Designing a minibinder against a cyclophilin-like protein

The starting design is a helical minibinder of 85 residues, modelled against a cyclophilin-like domain-containing protein from Sutterellaceae.

Target sequence: MRKKLLPFVLSALLMGETVMAQTIEMIIGEQAFTIELLEHDAARAFADRLPMTLTFENFGSTERIAYLKQSLTIGSAPTSADPKVGDLAYYIPWGNICVFVKDFRHSEDLVPMGKMSFEATKALKESGNQPVTFRPVEKKQ

Starting design: MTEEERDEKIIREAVEEVEKKLGIKITEKQFEKIKKFMVKNKDKLEDFQQEEYNKLAEEYGKEFGVTSFALALIMGQAISKFADQ

The two are predicted to dock like this:
């Protein structure tokens, strides 16, 4: 009798798993924007530290960057990317979050984290040294 | 103001910001090496991202007597200031 339940339970476990994109909020002044993070260890590590307030600065002609106090766990995350406007990424050697305001060439040691809307990208590009707060999106039941 | 004078002012501002950020001092001898390099390569540097600044700074930092990190920050900050013109 008990042996017939095990195959059914295993099948239910395989069918029951749904992979959900993790959504966070970016707050600049009175504006709030949602960002969908990619599904990997570095994105989870970033999200697990929220809420977090960062100050971004311009770097070169292509990026807005903000340093994290502690490096992200990379795990199985991809470690290279082809940056596009609005991409959120993590640069491993310096331990910073970066946002691309211009498309750019393939980069090593760059972890893709997510993608921002046009409006979010514009707000971040124009934010200067304003505090930028990232926080979890509260799910309603 | 000449283009050379404007470029030097911008590079000096970037150096001063990096000095403050890292708590370091850049000597005038070091500044002149950095300035000469950046003026010569300004057009090329405008098209770099963090990785490219980092690799270039690893190549030249020892010659200029600055850490790779300091040099990469100076180049990226100066280029961002040129782009704000």
């Amino acid at each position: 009798m008990r042996k017939k339940l095990l195959p059914f339970v295993l099948s239910a476990l395989l069918m029951g798993e749904t992979v959900m994109a993790q959504t966070i909020e970016m707050i600049i002044g009175e504006q709030a924007f949602t960002i969908e993070l990619l599904e990997h260890d570095a994105a989870r590590a970033f999200a697990d530290r929220l809420p977090m307030t960062l100050t971004f600065e311009n770097f070169g002609s292509t990026e807005r960057i903000a340093y994290l106090k502690q490096s992200l766990t990379i795990g199985s995350a991809p470690t290279s990317a082809d940056p596009k406007v609005g991409d959120l990424a993590y640069y491993i050697p310096w331990g910073n979050i970066c946002v691309f305001v211009k498309d750019f060439r393939h980069s090593e040691d760059l972890v893709p984290m997510g993608k921002m809307s046009f409006e979010a990208t514009k707000a971040l590009k124009e934010s200067g040294n304003q505090p930028v707060t990232f926080r979890p999106v509260e799910k309603k039941q | 103001m000449t283009e050379e004078e404007r470029d030097e002012k911008i590079i000096r501002e970037a150096v001063e910001e990096v000095e403050k950020k890292l708590g370091i001092k850049i000597t005038e001898k070091q500044f002149e090496k950095i300035k000469k390099f950046m003026v010569k390569n300004k057009d090329k540097l405008e098209d770099f991202q963090q990785e490219e600044y980092n690799k270039l700074a690893e190549e030249y930092g020892k010659e200029f007597g600055v850490t790779s990190f300091a040099l990469a920050l100076i180049m990226g900050q100066a280029i961002s200031k040129f782009a704000d013109q």

The binder's helix 3 lies against the target's aromatic Phe59, Tyr91 and Trp94, while the preceding loop meets target Phe104 and Arg105. Helix 4 rests on target Trp94 and runs past target Glu57 to Gly60. All structures and verdicts on binding here come from computer prediction, not measurement.

Each mutant is made from the parent sequence, meaning the best design so far, and compared with it. Residues belong to the binder unless marked as the target's.

1. What does Met75→Leu in helix 4 do? Prediction: The change is predicted to weaken binding, and Met75 stays. Neither side chain makes lasting contact with the target, so the contacts do not explain the loss.

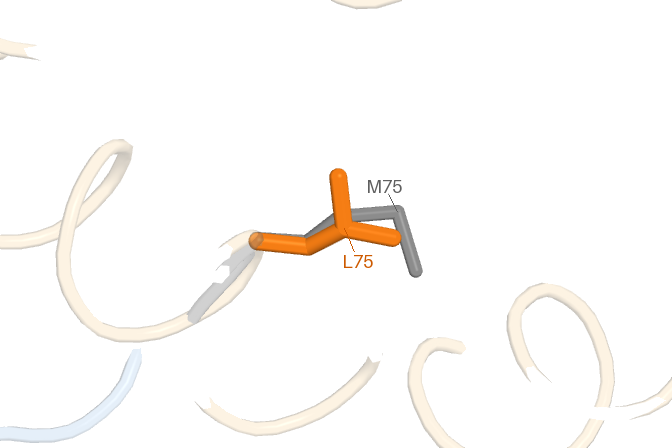
Met75→Leu, with no target residue near enough to draw; close-ups show the old side chain in gray, the new in orange and target residues in blue. The close-ups each come from a single predicted structure, whose polar contacts are dashed; some don't hold up in repeat predictions, and the text doesn't count them.

2. How do Glu52→Asp in helix 3 and Leu73→His in helix 4 fare together? Prediction: The pair is predicted to be strongly deleterious and is dropped. Asp52 keeps the salt bridge to target Arg105, and His73 stays against target Trp94 while adding a hydrogen bond to target Tyr67. However, Asp47 and Gln49 lose their bonds to target Arg105, which may outweigh the gains.

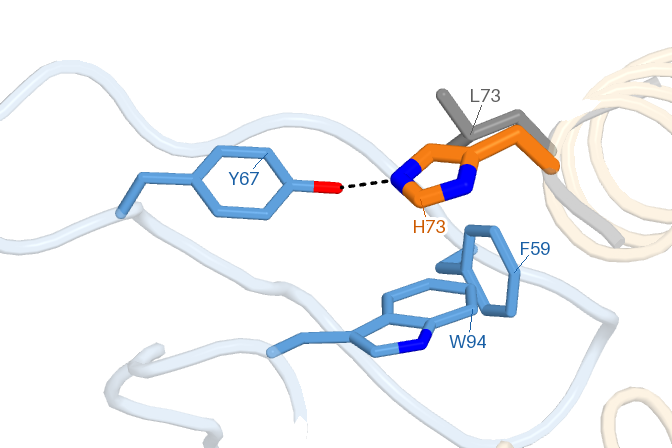
Leu73→His beside target Phe59, Tyr67 and Trp94.

3. What follows from Ala72→Met in helix 4? Prediction: It is predicted to weaken binding greatly, so Ala72 remains. Alanine's methyl group sits against target Trp94, whereas the mutant cannot be placed reliably on the target. There is probably too little room for methionine.

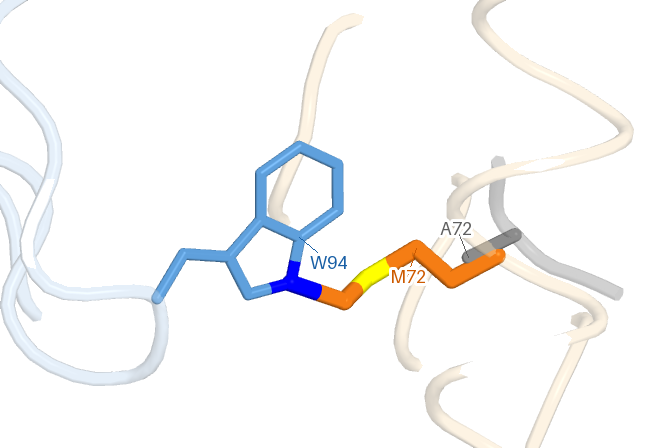
Ala72→Met next to target Trp94.

4. What if Thr27→Ser in a loop accompanies Gln50→Lys in helix 3? Prediction: This mutant is predicted to bind far more weakly and is set aside. It has no dependable bound arrangement. Thr27 has no regular target partner, but Gln50 nestles among target Phe59, Tyr91 and Trp94 and hydrogen-bonds to target Asn96. Burying a charge there seems the likelier cause.

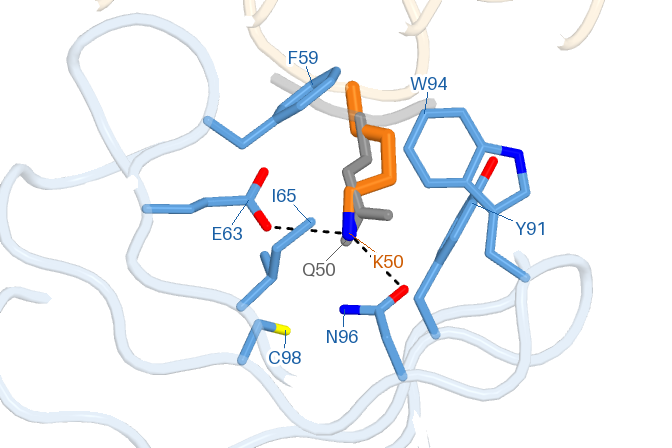
Gln50→Lys among target Phe59, Glu63, Tyr91, Trp94 and Asn96.

5. What is the effect of Phe48→Met, in the loop before helix 3, with Asp84→Glu in helix 4? Prediction: Together they are predicted to strengthen binding, and both enter the parent sequence. Met48, like phenylalanine, only brushes the target. Asp84 grazes target Asn58, whereas the longer glutamate forms a hydrogen bond to it. That reach plausibly helps, though neither change is tested alone.

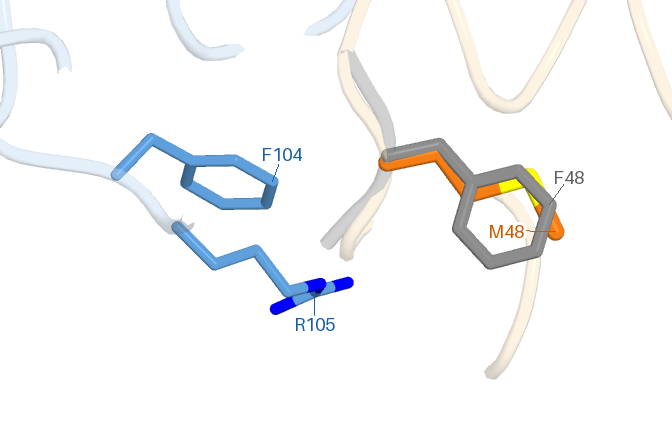
Phe48→Met near target Phe104 and Arg105.

6. How does binding respond to Asp47→Lys in that loop plus Phe69→Glu in helix 4? Prediction: A strongly deleterious effect is predicted, and neither change is kept. In the parent sequence, Asp47 forms a salt bridge with target Arg105 and Phe69 leans on target Trp94; the mutant finds no convincing position. Charge repulsion and the loss of aromatic packing could each contribute.

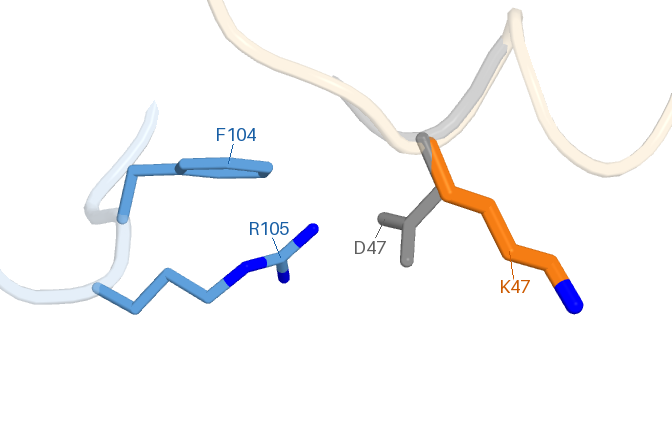
Asp47→Lys, overlaid on the parent's pose, with target Phe104 and Arg105.

7. What does the loop change Gln49→Leu do? Prediction: Leucine is predicted to weaken binding sharply and is discarded. Gln49 lies against target Phe104 and hydrogen-bonds to the backbone of target Arg105 and His106. Leucine's side chain cannot form such bonds, which may be why the mutant's placement is uncertain.

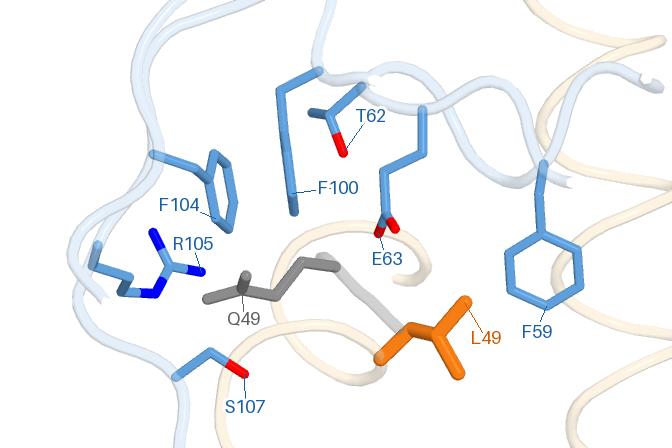
Gln49→Leu, overlaid on the parent's pose, with target Phe100, Phe104, Arg105 and Ser107.

8. What happens with Gln50→Phe and Glu84→Ser? Prediction: The combination is predicted to be highly deleterious, leaving the parent sequence as it is. Phe50 touches more of the target, including its Ile65 and Cys98, but gives up the hydrogen bonds to target Glu63 and Asn96. Ser84 loses the bond to target Asn58. Broader packing apparently fails to replace these polar links.

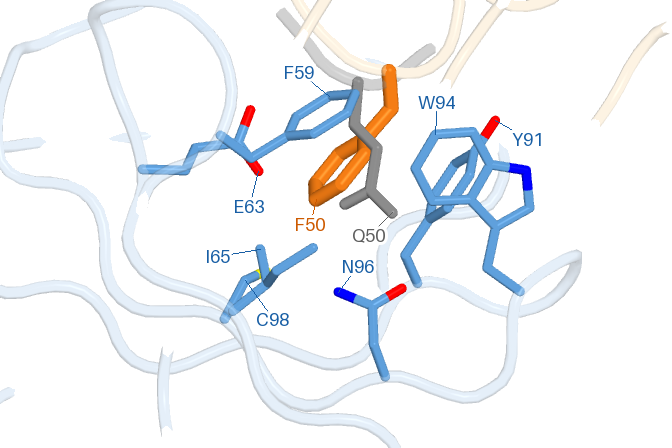
Gln50→Phe among target Phe59, Ile65, Tyr91, Trp94, Asn96 and Cys98.

9. How do Gln50→Leu and Glu84→Asp compare with the parent sequence? Prediction: They are predicted to weaken binding greatly and are not retained. Leu50 preserves the packing against the aromatic rings and the backbone bond to target Glu63, but not the bond to target Asn96. Asp84 scarcely reaches target Asn58. Glutamine's amide thus looks important, although the change at position 84 may share the blame.

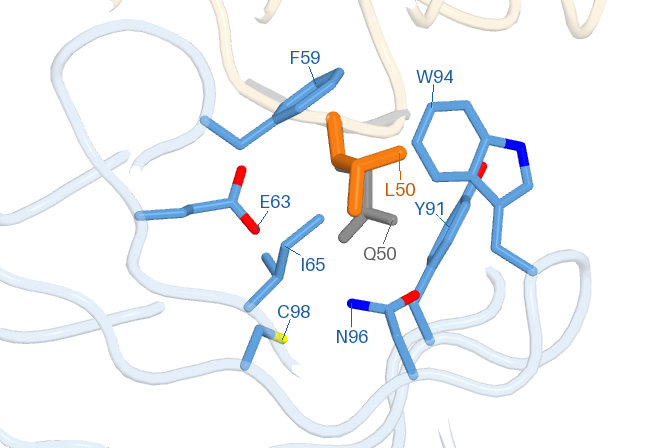
Gln50→Leu among target Phe59, Glu63, Tyr91, Trp94 and Asn96.

10. What comes of Glu51→Asp and Asn54→Asp, both in helix 3? Prediction: The pair is predicted to be beneficial and is carried forward. Asp51 loses a hydrogen bond to target Ser107 but gains one, through its backbone, to target Tyr91. Asp54 keeps the bond to target Trp94 and adds both packing and a hydrogen bond with target Tyr91. Closer engagement of that tyrosine may explain the gain, and either change could be responsible.

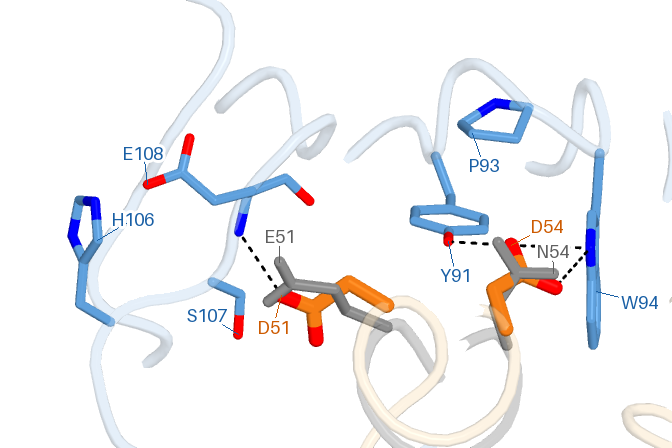
Glu51→Asp and Asn54→Asp with target Tyr91, Trp94, Ser107 and Glu108.

11. What does Leu73→Gln do in helix 4? Prediction: Glutamine is predicted to be deleterious, so Leu73 stays. Gln73 still meets target Trp94 and adds a hydrogen bond to target Tyr67, but Glu52 and Gln77 lose packing contacts. As the earlier histidine mutant also suggests, a nonpolar neighbour may suit this tryptophan better.

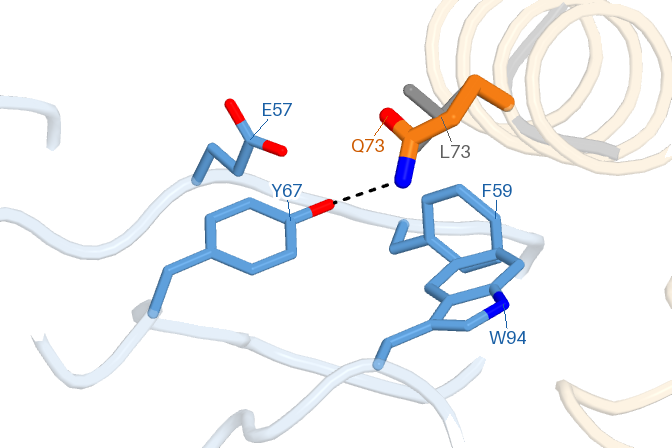
Leu73→Gln beside target Glu57, Phe59, Tyr67 and Trp94.

12. What if Asp54→Val in helix 3 is paired with Gln77→Lys in helix 4? Prediction: The result is predicted to be neutral, and the parent sequence stands. Val54 keeps the packing against target Tyr91 and Trp94 without the hydrogen bonds. Lys77 exchanges contact with target Phe59 for a salt bridge to target Glu57. The effects may cancel, or both may be small.

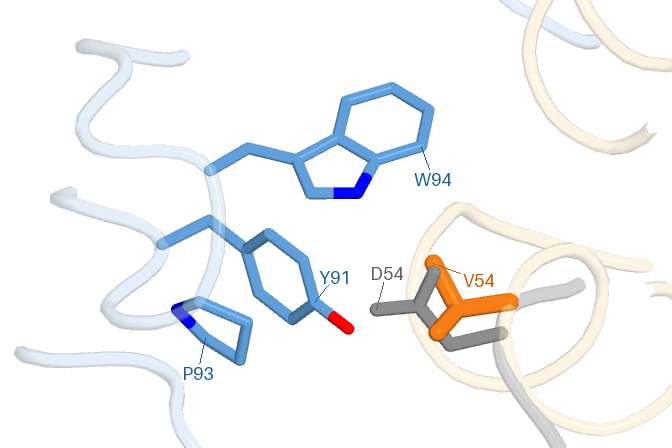
Asp54→Val against target Tyr91, Pro93 and Trp94.

13. How does Gln49→Asp fare in the loop? Prediction: It is predicted to weaken binding severely and is rejected. Gln49 now touches target Glu63, Phe100 and Phe104 and hydrogen-bonds to target Ser107, while the mutant yields no trustworthy complex. A short, charged side chain probably sits poorly between aromatic rings and another acid.

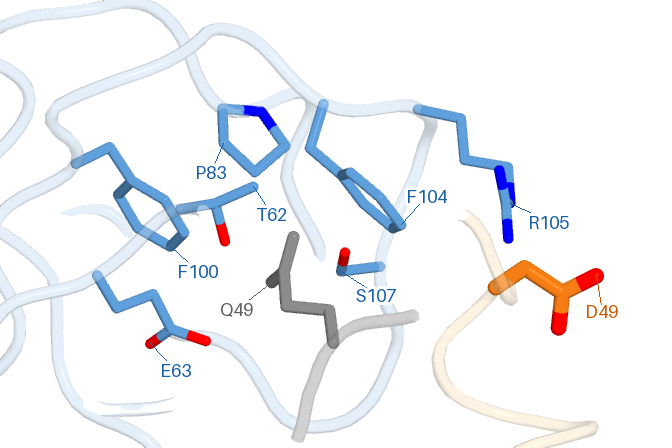
Gln49→Asp, overlaid on the parent's pose, with target Glu63, Phe100, Phe104 and Ser107.

14. What results from Glu46→Thr in helix 2 with Gln49→Phe? Prediction: These changes are predicted to be deleterious, and neither is adopted. Thr46 maintains the backbone bond to target Ser61. Phe49 fits against target Thr62, Pro83, Phe100 and Phe104 but lacks the bond to target Ser107, and Asp47 loses its salt bridge to target Arg105. Those polar losses may outweigh the new contacts.

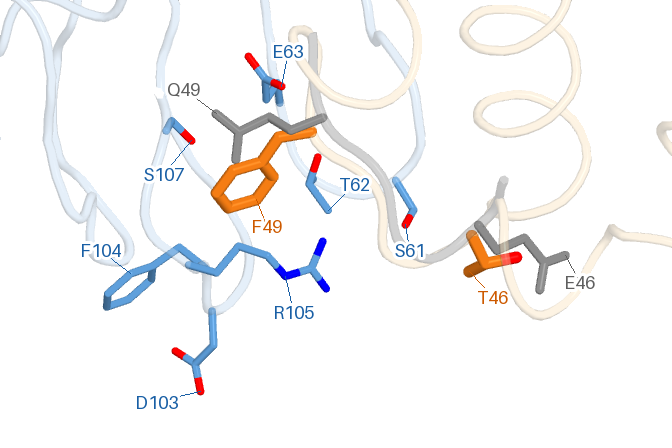
Gln49→Phe and Glu46→Thr with target Ser61, Thr62, Phe104, Arg105 and Ser107.

15. What does Gln49→Tyr do alone? Prediction: Weaker binding is predicted, so Gln49 remains. Tyrosine lies against target Phe100, Phe104, Ser107 and Leu110, yet does not reproduce glutamine's hydrogen bond. A ring seems better tolerated here than leucine or aspartate, without matching the amide.

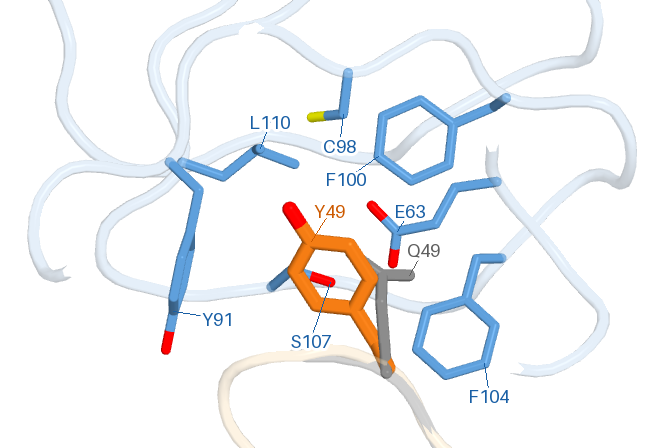
Gln49→Tyr among target Phe100, Phe104, Ser107 and Leu110.

16. What is the effect of Gly76→Leu and Gln77→Phe in helix 4? Prediction: The pair is predicted to be severely deleterious and is left behind. Gly76 makes a backbone-to-backbone hydrogen bond with target Gly60, and Gln77 rests on target Phe59; the mutant has no well-defined binding mode. Such a close approach probably leaves no space for leucine, though Phe77 may also interfere.

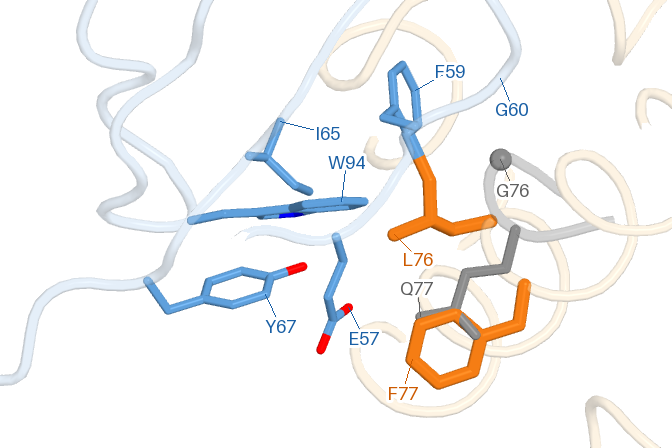
Gly76→Leu and Gln77→Phe facing target Glu57, Phe59, Gly60 and Tyr67.

17. What follows from Asp51→Arg in helix 3? Prediction: Arginine is predicted to strengthen binding and joins the parent sequence. It gives up aspartate's hydrogen bonds to target Tyr91 and Glu108, but packs against both residues and forms a salt bridge with target Asp109. Gln49 and Gln50 also regain hydrogen bonds to target Arg105 and Glu63, respectively. A long, positive side chain likely complements this acidic target loop better than either acid does.

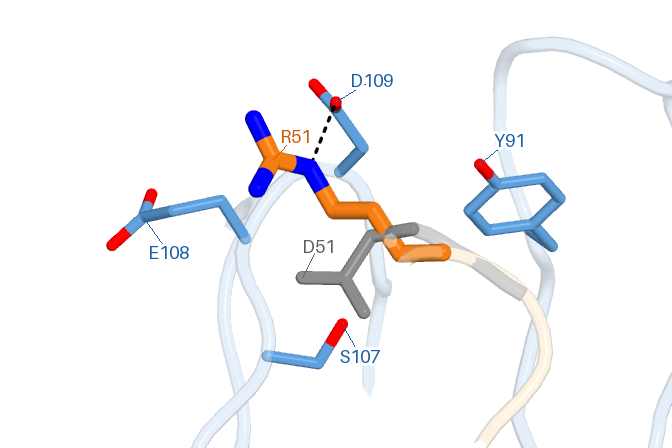
Asp51→Arg with target Tyr91, Ser107, Glu108 and Asp109.

The best design is mutant 17, which differs from the start by Phe48→Met, Glu51→Arg, Asn54→Asp and Asp84→Glu. It is predicted to bind far more strongly than the starting design, and its interface is modelled with confidence.

Final design: MTEEERDEKIIREAVEEVEKKLGIKITEKQFEKIKKFMVKNKDKLEDMQQREYDKLAEEYGKEFGVTSFALALIMGQAISKFAEQ

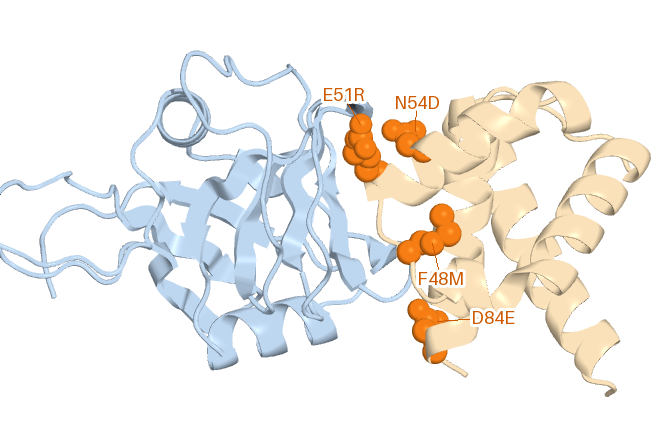
The final complex, with the target in pale blue, the binder in pale orange and side chains that differ from the start as orange spheres.

The predictions favor a binder that covers the target's aromatic patch while bonding to the polar groups around it. Glutamine suits position 50, between target Phe59, Tyr91, Trp94 and Asn96, and position 49, beside target Phe104 and Arg105. Nonpolar Phe69, Ala72 and Leu73 cover target Trp94, and Gly76 lies close to the target backbone. Charges are best matched locally, with acidic Asp47 and Glu52 facing target Arg105 and Arg51 facing target Asp109. Asp54 and Glu84 add hydrogen bonds, although each is supported only as part of a pair of changes.

The predictions argue against bulk at position 72 and probably 76, polar residues at 73, and trading the amides at 49 and 50 for charge or hydrophobic packing. They also caution against combining a positive charge at 47 with an acid at 69, and against assuming that a residue without target contacts, such as Met75, is free to change.